Changing a minibinder against a Campylobacter DNA-binding protein

The target is the single-stranded DNA-binding protein of Campylobacter.

Target sequence: MHTYISVIGNLTRDIELRYTQSGLAIGNTAIASTHKYSINGEKREETCFIDIAFMGKTAEIANQYLQKGSKVFIDGRLKFDQWTDNNGLARSKHSIVVDKMLMLDSKKQDSNEKEPQQHEQHSQDSQLDASEYMQVE

Starting binder: SSFLFNLDFISEEEIEAMSKEELVRYIIAFLRAQNGNNGFIIDEEDYEALSKEILREILRILIERRREQQ

Here is the predicted structure of the unmutated complex.
């Protein structure tokens, strides 16, 4: 049985792509996801940072198209690692092994495109979410 | 009361026909059903900012995940 996690967030750094001895691609990065919640009527906001790993073809695609700050939806399984550090302390880490990924930035048409700056003053060269989507000029 | 969908009966035709509001509501229902509703807060605004095409893709992913868990 696995624990599955779906999350929207932004990459905290460029993907570090490497290959195993058998040739499997592994892409490591982390995702920042902000959660809003209420406790006793009080609104709170918390940003969660979670290591993620893309595998295989998905890792190569992610490395080619994503960078620090890219917004993604990921769906994957939670991986838990434990070890004892040099001081004898028990340490642990959770990470997400990504099964499915959707790139959320490049599909958005309305605005913001990372123009070489054009939209700071404006918002988008095109207003539709389709063909004029985006100019990546 | 919770909004109960029959999450196992959503067809591709229904996904294509849904409004953006319906897509977001289904996605939220799936996320809350995933691993049990353990009090996780889901920011609906994150999904409302997405296009319908992206929302359909997300919903398809969540439907497939649910089938794998059964």
């Amino acid at each position: 049985m696995h624990t599955y996690i779906s999350v929207i967030g932004n990459l905290t750094r460029d993907i570090e792509l490497r290959y195993t001895q058998s040739g499997l691609a592994i892409g490591n990065t982390a995702i920042a996801s902000t959660h809003k919640y209420s406790i006793n009527g009080e609104k709170r906001e918390e940003t969660c940072f979670i290591d993620i790993a893309f595998m295989g073809k998905t890792a190569e695609i992610a490395n080619q198209y994503l960078q620090k700050g890219s917004k993604v939806f990921i769906d994957g399984r939670l991986k838990f690692d434990q070890w004892t550090d040099n001081n004898g302390l028990a340490r642990s880490k959770h990470s997400i092994v990504v099964d499915k990924m959707l790139m959320l930035d490049s599909k958005k048409q309305d605005s913001n495109e990372k123009e070489p700056q054009q939209h700071e003053q404006h918002s988008q060269d095109s207003q539709l979410d389709a063909s004029e989507y985006m100019q990546v000029e | 009361s919770s909004f109960l969908f029959n999450l196992d009966f959503i067809s591709e035709e229904e996904i294509e026909a849904m409004s953006k509001e319906e897509l977001v509501r289904y996605i939220i229902a799936f996320l809350r059903a995933q691993n049990g509703n353990n009090g996780f807060i889901i920011d609906e605004e994150d999904y409302e900012a997405l296009s319908k095409e992206i929302l359909r893709e997300i919903l398809r992913i969540l439907i497939e995940r649910r089938r794998e868990q059964q």

All structures here were computed, and every statement about binding is a prediction from a modeled interface, not a measurement.

The first mutant changed the binder's Ile41 to Phe, Glu45 to Ser, Ile61 to Asp and Arg65 to Ala. Ile41 had grazed target His35, and Glu45 had paired with target Lys36. Ile61 had rested on target Phe73, Asp75, Lys100 and Leu102, while Arg65 lay against target Tyr4 and formed salt bridges with Asp75 and Asp99. The mutant was predicted to bind far worse, with no reliable pose. Removing salt bridges while putting a negative charge near target Asp75 probably hurt.

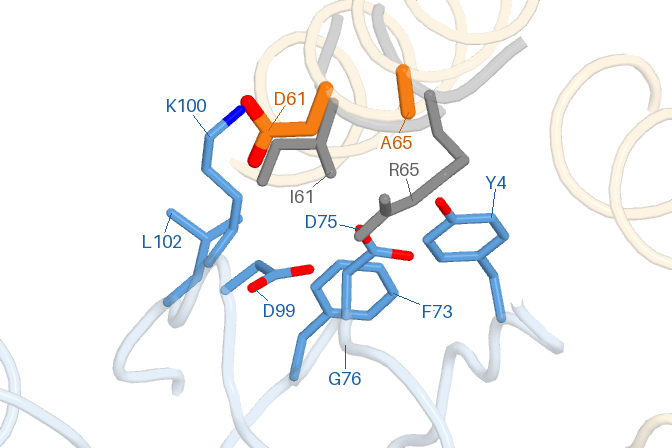
Ile61 to Asp and Arg65 to Ala, overlaid on the earlier pose near target Phe73, Asp75 and Asp99, with old side chains gray, new ones orange and target residues blue. Throughout, dashed lines are the polar contacts of just the one model drawn; the text follows the consensus of the predictions, so the two can differ.

The starting binder remained the template, the design on which changes were made. Next came Asn35 to Phe, Leu62 to Ile, Glu64 to Thr and Arg65 to Trp. Asn35 had hydrogen-bonded to the backbone of target Tyr4, Leu62 and Glu64 had made only glancing contacts, and Arg65 had held the two target aspartates. This was computed to be highly unfavorable, and the binder could not be placed confidently. Aromatic rings were likely poor substitutes for those polar interactions.

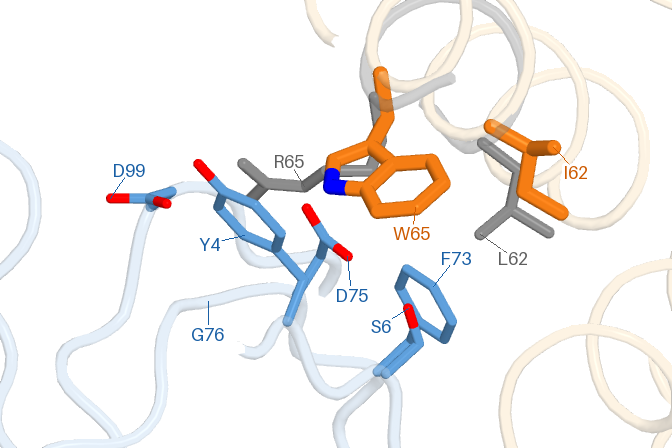
Arg65 to Trp and Leu62 to Ile, overlaid on the earlier pose near target Tyr4, Phe73 and Asp75.

Another mutant changed Leu50 to Val, in a loop touching target Leu104, and Ile61 to Leu, on the fourth helix over target Phe73 and Leu102. It was far inferior by the score and had no dependable pose. Both changes preserved hydrophobicity, so side-chain shape may matter here.

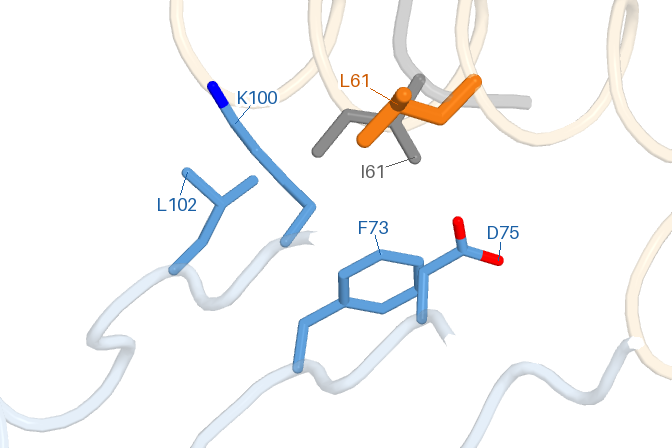
Ile61 to Leu, with target Phe73, Asp75, Lys100 and Leu102.

Leu31 to Phe was paired with Ile58 to Pro. Leu31 had brushed target Ser6, and Ile58 had sat against target Phe73. Predicted binding was much worse, and the placement was uncertain. Proline lacks a backbone NH and could have disrupted the fourth helix.

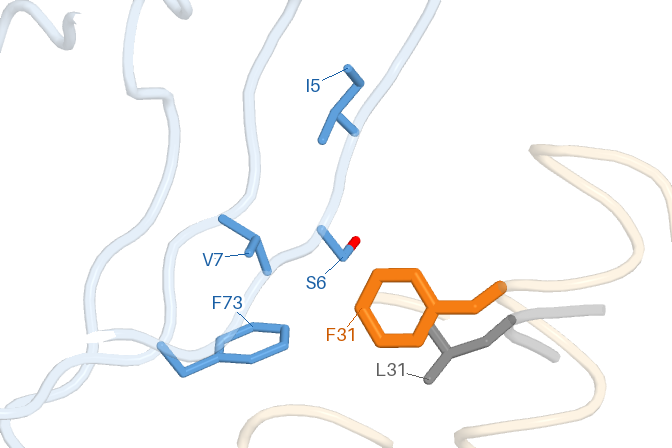
Leu31 to Phe, overlaid on the earlier pose beside target Ile5, Ser6 and Val7.

Leu50 to Ala and Arg65 to Met altered the residues touching target Leu104 and the Asp75 and Asp99 pair, respectively. The result was computed to be very unfavorable, without a trustworthy pose. Alanine offers little hydrophobic surface and methionine cannot form salt bridges, so either could have contributed.

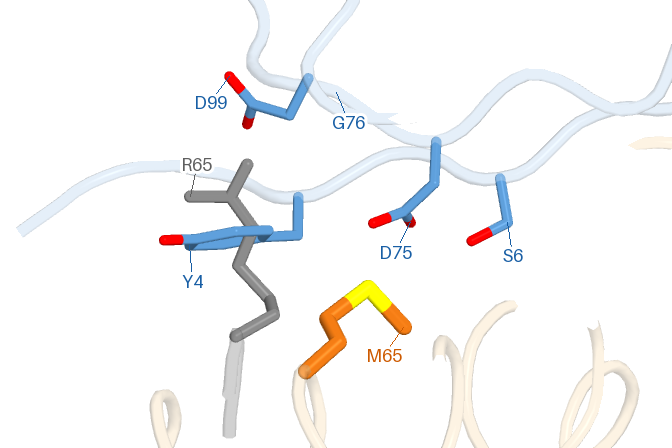
Arg65 to Met, with target Tyr4, Asp75 and Asp99.

The next mutant carried Gln34 to Ser and Ile61 to Glu. Gln34, on the second helix, had lain against target Tyr4 and hydrogen-bonded to its backbone, while Ile61 had covered the patch around target Phe73. It was predicted to bind far worse. The binder shifted, Ser34 found no lasting contact, Glu61 kept only target Lys100, and Arg65 lost its bridge to target Asp99. A short polar residue and an acid apparently could not replace the lost packing.

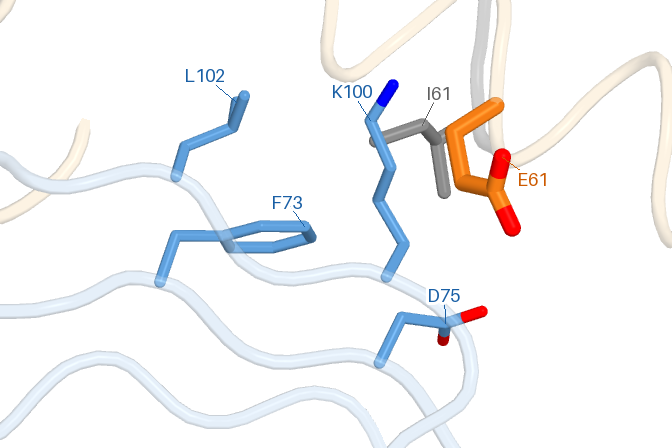
Ile61 to Glu, with target Phe73, Asp75, Lys100 and Leu102.

Gln34 to Glu and Ile58 to Thr then changed the binder's contacts with target Tyr4 and Phe73. By the score this was greatly inferior, and no convincing pose emerged. Glutamate cannot donate a hydrogen bond as glutamine does, and threonine offers an aromatic ring less nonpolar surface; both were plausible costs.

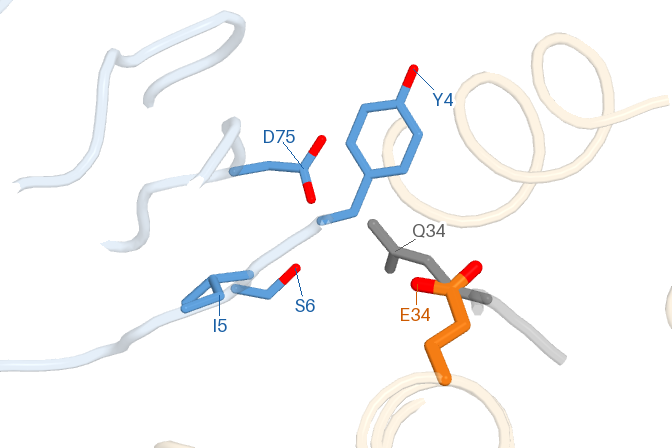
Gln34 to Glu, with target Tyr4, Ile5, Ser6 and Asp75.

Asn38 to His came with Ile54 to Leu. Asn38, in a loop, had made no consistent contact, and Ile54 had touched target Leu104. This mutant was predicted to bind better and became the template. His38 also stayed unengaged, and Leu54 still met target Leu104. The pose moved, bringing binder Asp46 onto target Ile8, while Gln34 and Asn35 lost their hydrogen bonds to the target Tyr4 backbone. These contacts did not clearly explain the gain.

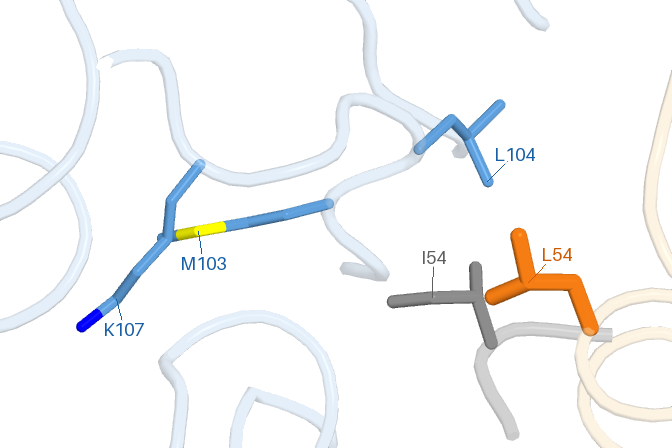
Ile54 to Leu, with target Met103, Leu104 and Lys107.

The following mutant changed Gln34 to Ile, His38 to Tyr, Asp43 to Asn and Arg66 to Ala. Gln34 had touched target Tyr4 and hydrogen-bonded to Ser6, Asp43 had bonded to the backbone of target Lys36, and His38 and Arg66 had lacked steady partners. The combination was computed to be favorable, and all four changes entered the template.

Tyr38 now nestled against target Thr3, Ile5 and Leu78, and Ile34 stayed on target Tyr4. Asn43 made only faint contact, and Ala66 had no steady partner. As the pose shifted, binder Leu31 met target Ser6, Asn35 bonded to that serine's backbone, and Ile41 reached target Cys48. A large ring covering a mostly hydrophobic patch was an appealing explanation, though Tyr38 was never tested alone.

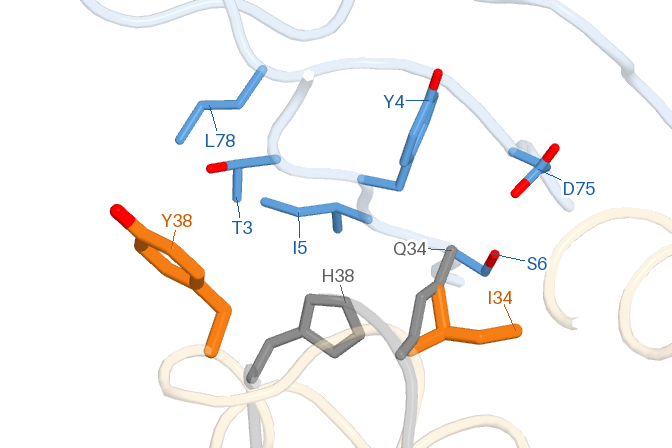
Gln34 to Ile and His38 to Tyr, with target Thr3, Tyr4, Ile5 and Leu78.

Asn35 to Gln was combined with Asn43 to Asp. Asn35 had touched target Ile5 and bonded to the Ser6 backbone, while Asn43 had skimmed target Thr34 and Lys36. The mutant was inferior by the score, so the template stood. Gln35 kept both interactions and Asp43 remained peripheral, but binder Leu31 lost target Ser6. The longer glutamine may have nudged its helix, though the contacts said little.

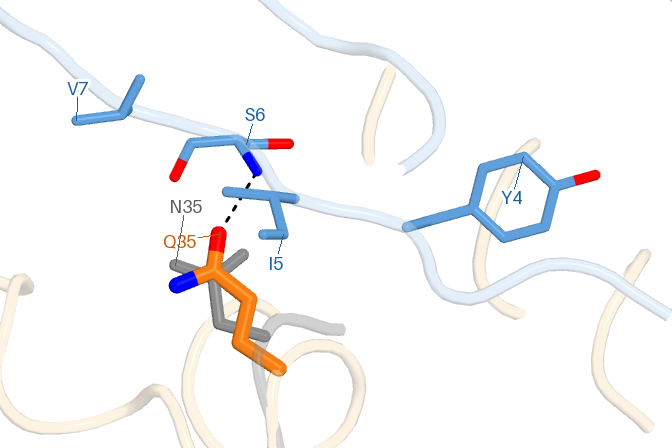
Asn35 to Gln, with target Tyr4, Ile5, Ser6 and Val7.

Glu57 to Arg and Ile61 to Leu both fell on the fourth helix, where Glu57 had grazed target Leu102 and Ile61 had held its patch around target Phe73. The pair was predicted to bind much worse. Arg57 settled on target Leu102 and binder Glu68 paired with target Lys100, but in the shifted pose Leu61 lost target Asp75 and Ile41 lost target Cys48. With Leu61 now in two poor mutants, isoleucine's branching seemed a better fit.

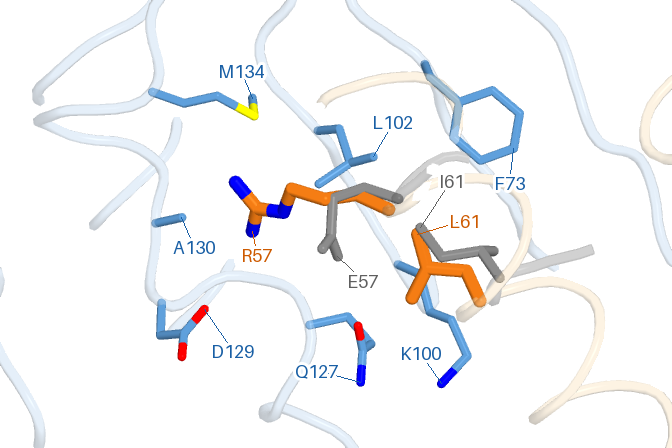
Ile61 to Leu and Glu57 to Arg, with target Phe73, Lys100 and Leu102.

Then came Ile41 to Asn, Asp46 to Leu, Leu54 to Glu and Arg65 to Lys. Ile41 had touched target Val7 and Cys48, Asp46 had met target Ile8 and paired with Lys71, Leu54 had rested on target Leu104, and Arg65 had bridged the target aspartates. This was computed to be strongly unfavorable, leaving the pose unresolved. Two hydrophobic contacts turned polar and a salt-bridging acid disappeared, so the result said little about lysine itself.

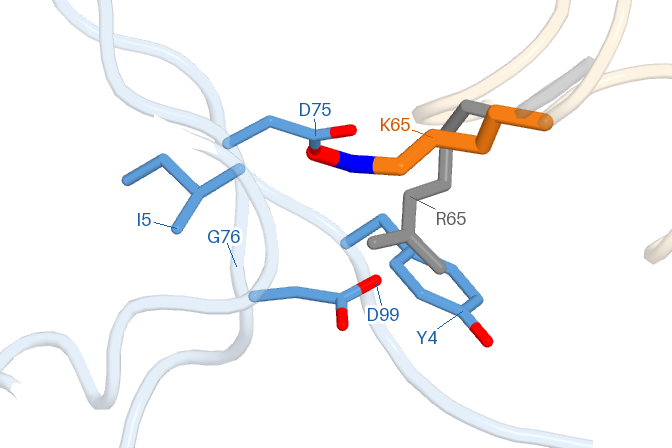
Arg65 to Lys, with target Tyr4, Asp75 and Asp99.

Ile58 to Phe and Glu64 to Arg replaced a contact with target Phe73 and a salt bridge to target Lys100. The mutant was far inferior by the score and lacked a credible pose. The ring may have crowded the interface, and arginine would be expected to repel the lysine.

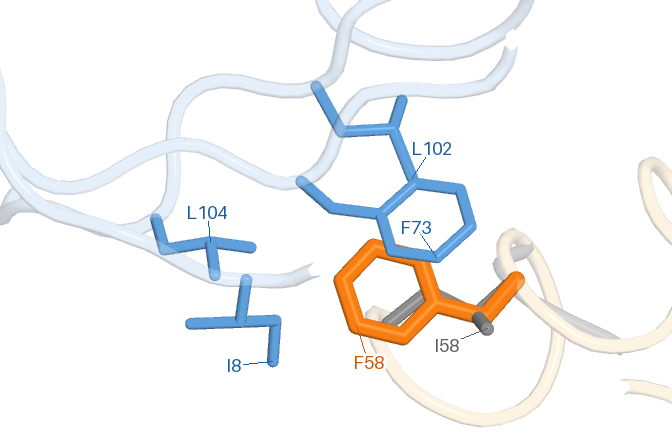
Ile58 to Phe, overlaid on the earlier pose near target Ile8, Phe73, Leu102 and Leu104.

A further mutant carried Ile34 to Leu, Ile41 to Arg, Glu57 to Trp and Ile61 to Ala. Ile34 had touched target Tyr4, Ile41 target Val7 and Cys48, Glu57 the edge of target Leu102, and Ile61 the patch around target Phe73. It was predicted to bind far worse. Leu34 kept target Tyr4 and Trp57 gained target Phe73, but Arg41 turned to target His35 and Ala61 only brushed target Lys100. The binder moved, and Asn35 lost its backbone bond. New contacts apparently could not offset the hydrophobic packing lost at positions 41 and 61.

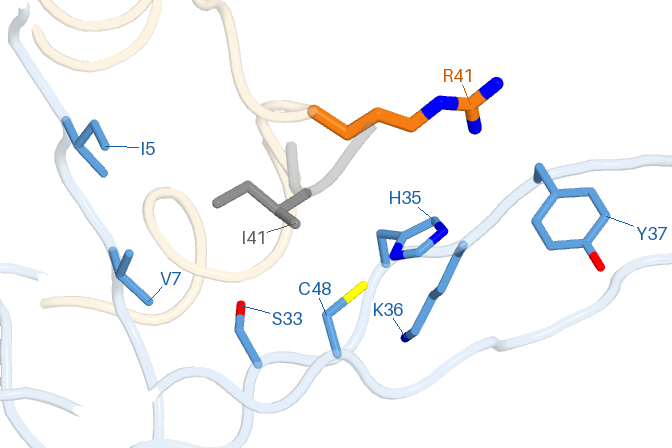
Ile41 to Arg, with target Val7, His35 and Cys48.

Ile41 to Leu was tried with Gln69 to Met. Ile41 had lain on target Val7 and Cys48, and Gln69 on target Tyr4. This mutant was superior by the score and became the template. Leu41 kept target Cys48 and exchanged Val7 for Ile50, while Met69 stayed on target Tyr4. Leucine may have fitted its hydrophobic neighbors better, or methionine may have suited the ring better than an amide did.

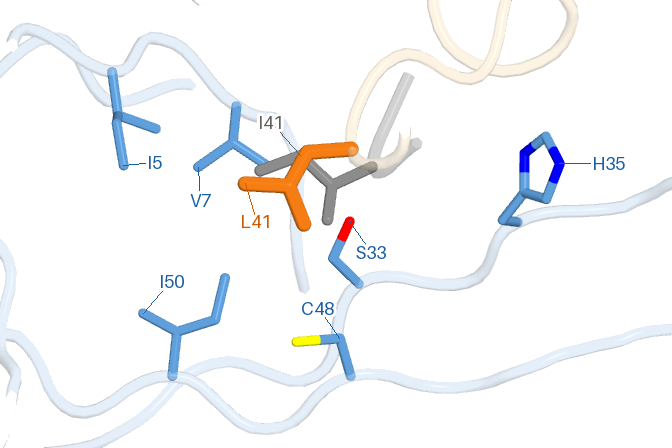
Ile41 to Leu, with target Val7, Cys48 and Ile50.

Ile34 to Val and Arg65 to Ile changed two residues touching target Tyr4. Arg65 had also paired with target Asp75 and Asp99, while lying near the like-charged target Arg77. The mutant was computed to be very unfavorable. Both new residues kept Tyr4, and Ile65 touched target Asp75, but the salt bridges were gone. Their loss probably outweighed any relief from repulsion.

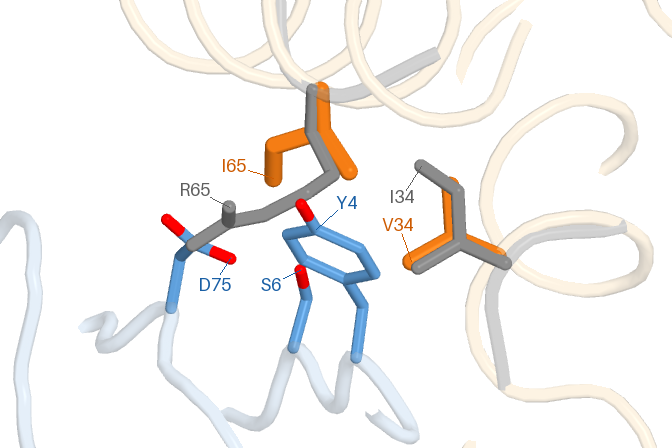
Arg65 to Ile and Ile34 to Val near target Tyr4, Ser6 and Asp75, with the old binder overlaid on the new pose.

The best design was therefore the template that gained Leu41 and Met69, which also carried Ile34, Tyr38, Asn43, Leu54 and Ala66. It was predicted to bind far better than the starting binder, with a confidently modeled interface.

Final binder: SSFLFNLDFISEEEIEAMSKEELVRYIIAFLRAINGNYGFLINEEDYEALSKELLREILRILIERAREMQ

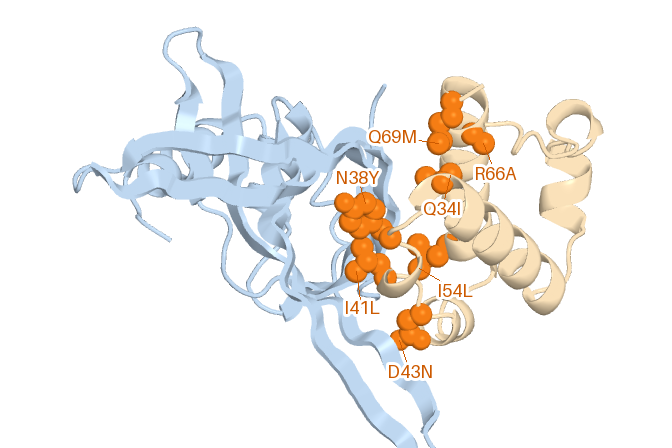
The final complex, with the target pale blue, the binder pale orange and side chains that differ from the start as orange spheres.

The predictions favored well-fitted hydrophobic side chains across the target's strands, although every mutant had several changes and no single effect was isolated. Binder Ile58 and Ile61 covered target Phe73, Leu50 and Leu54 met target Leu104, and Ile34 and Met69 lay on target Tyr4. In the binder's loop, the favored residues were aromatic Tyr38 against target Thr3, Ile5 and Leu78, and aliphatic Leu41 against target Cys48 and Ile50.

They also favored matched polar partners: binder Arg65 with target Asp75 and Asp99, binder Glu45, Asp46 and Glu64 with target Lys36, Lys71 and Lys100 respectively, and binder Asn35 and Asn43 with the target backbone at Ser6 and Thr34. The changes to avoid, by these predictions, were replacing binder Ile58, Ile61 or Arg65, even conservatively, shrinking Leu50, and putting polar or charged side chains at positions 41 or 54.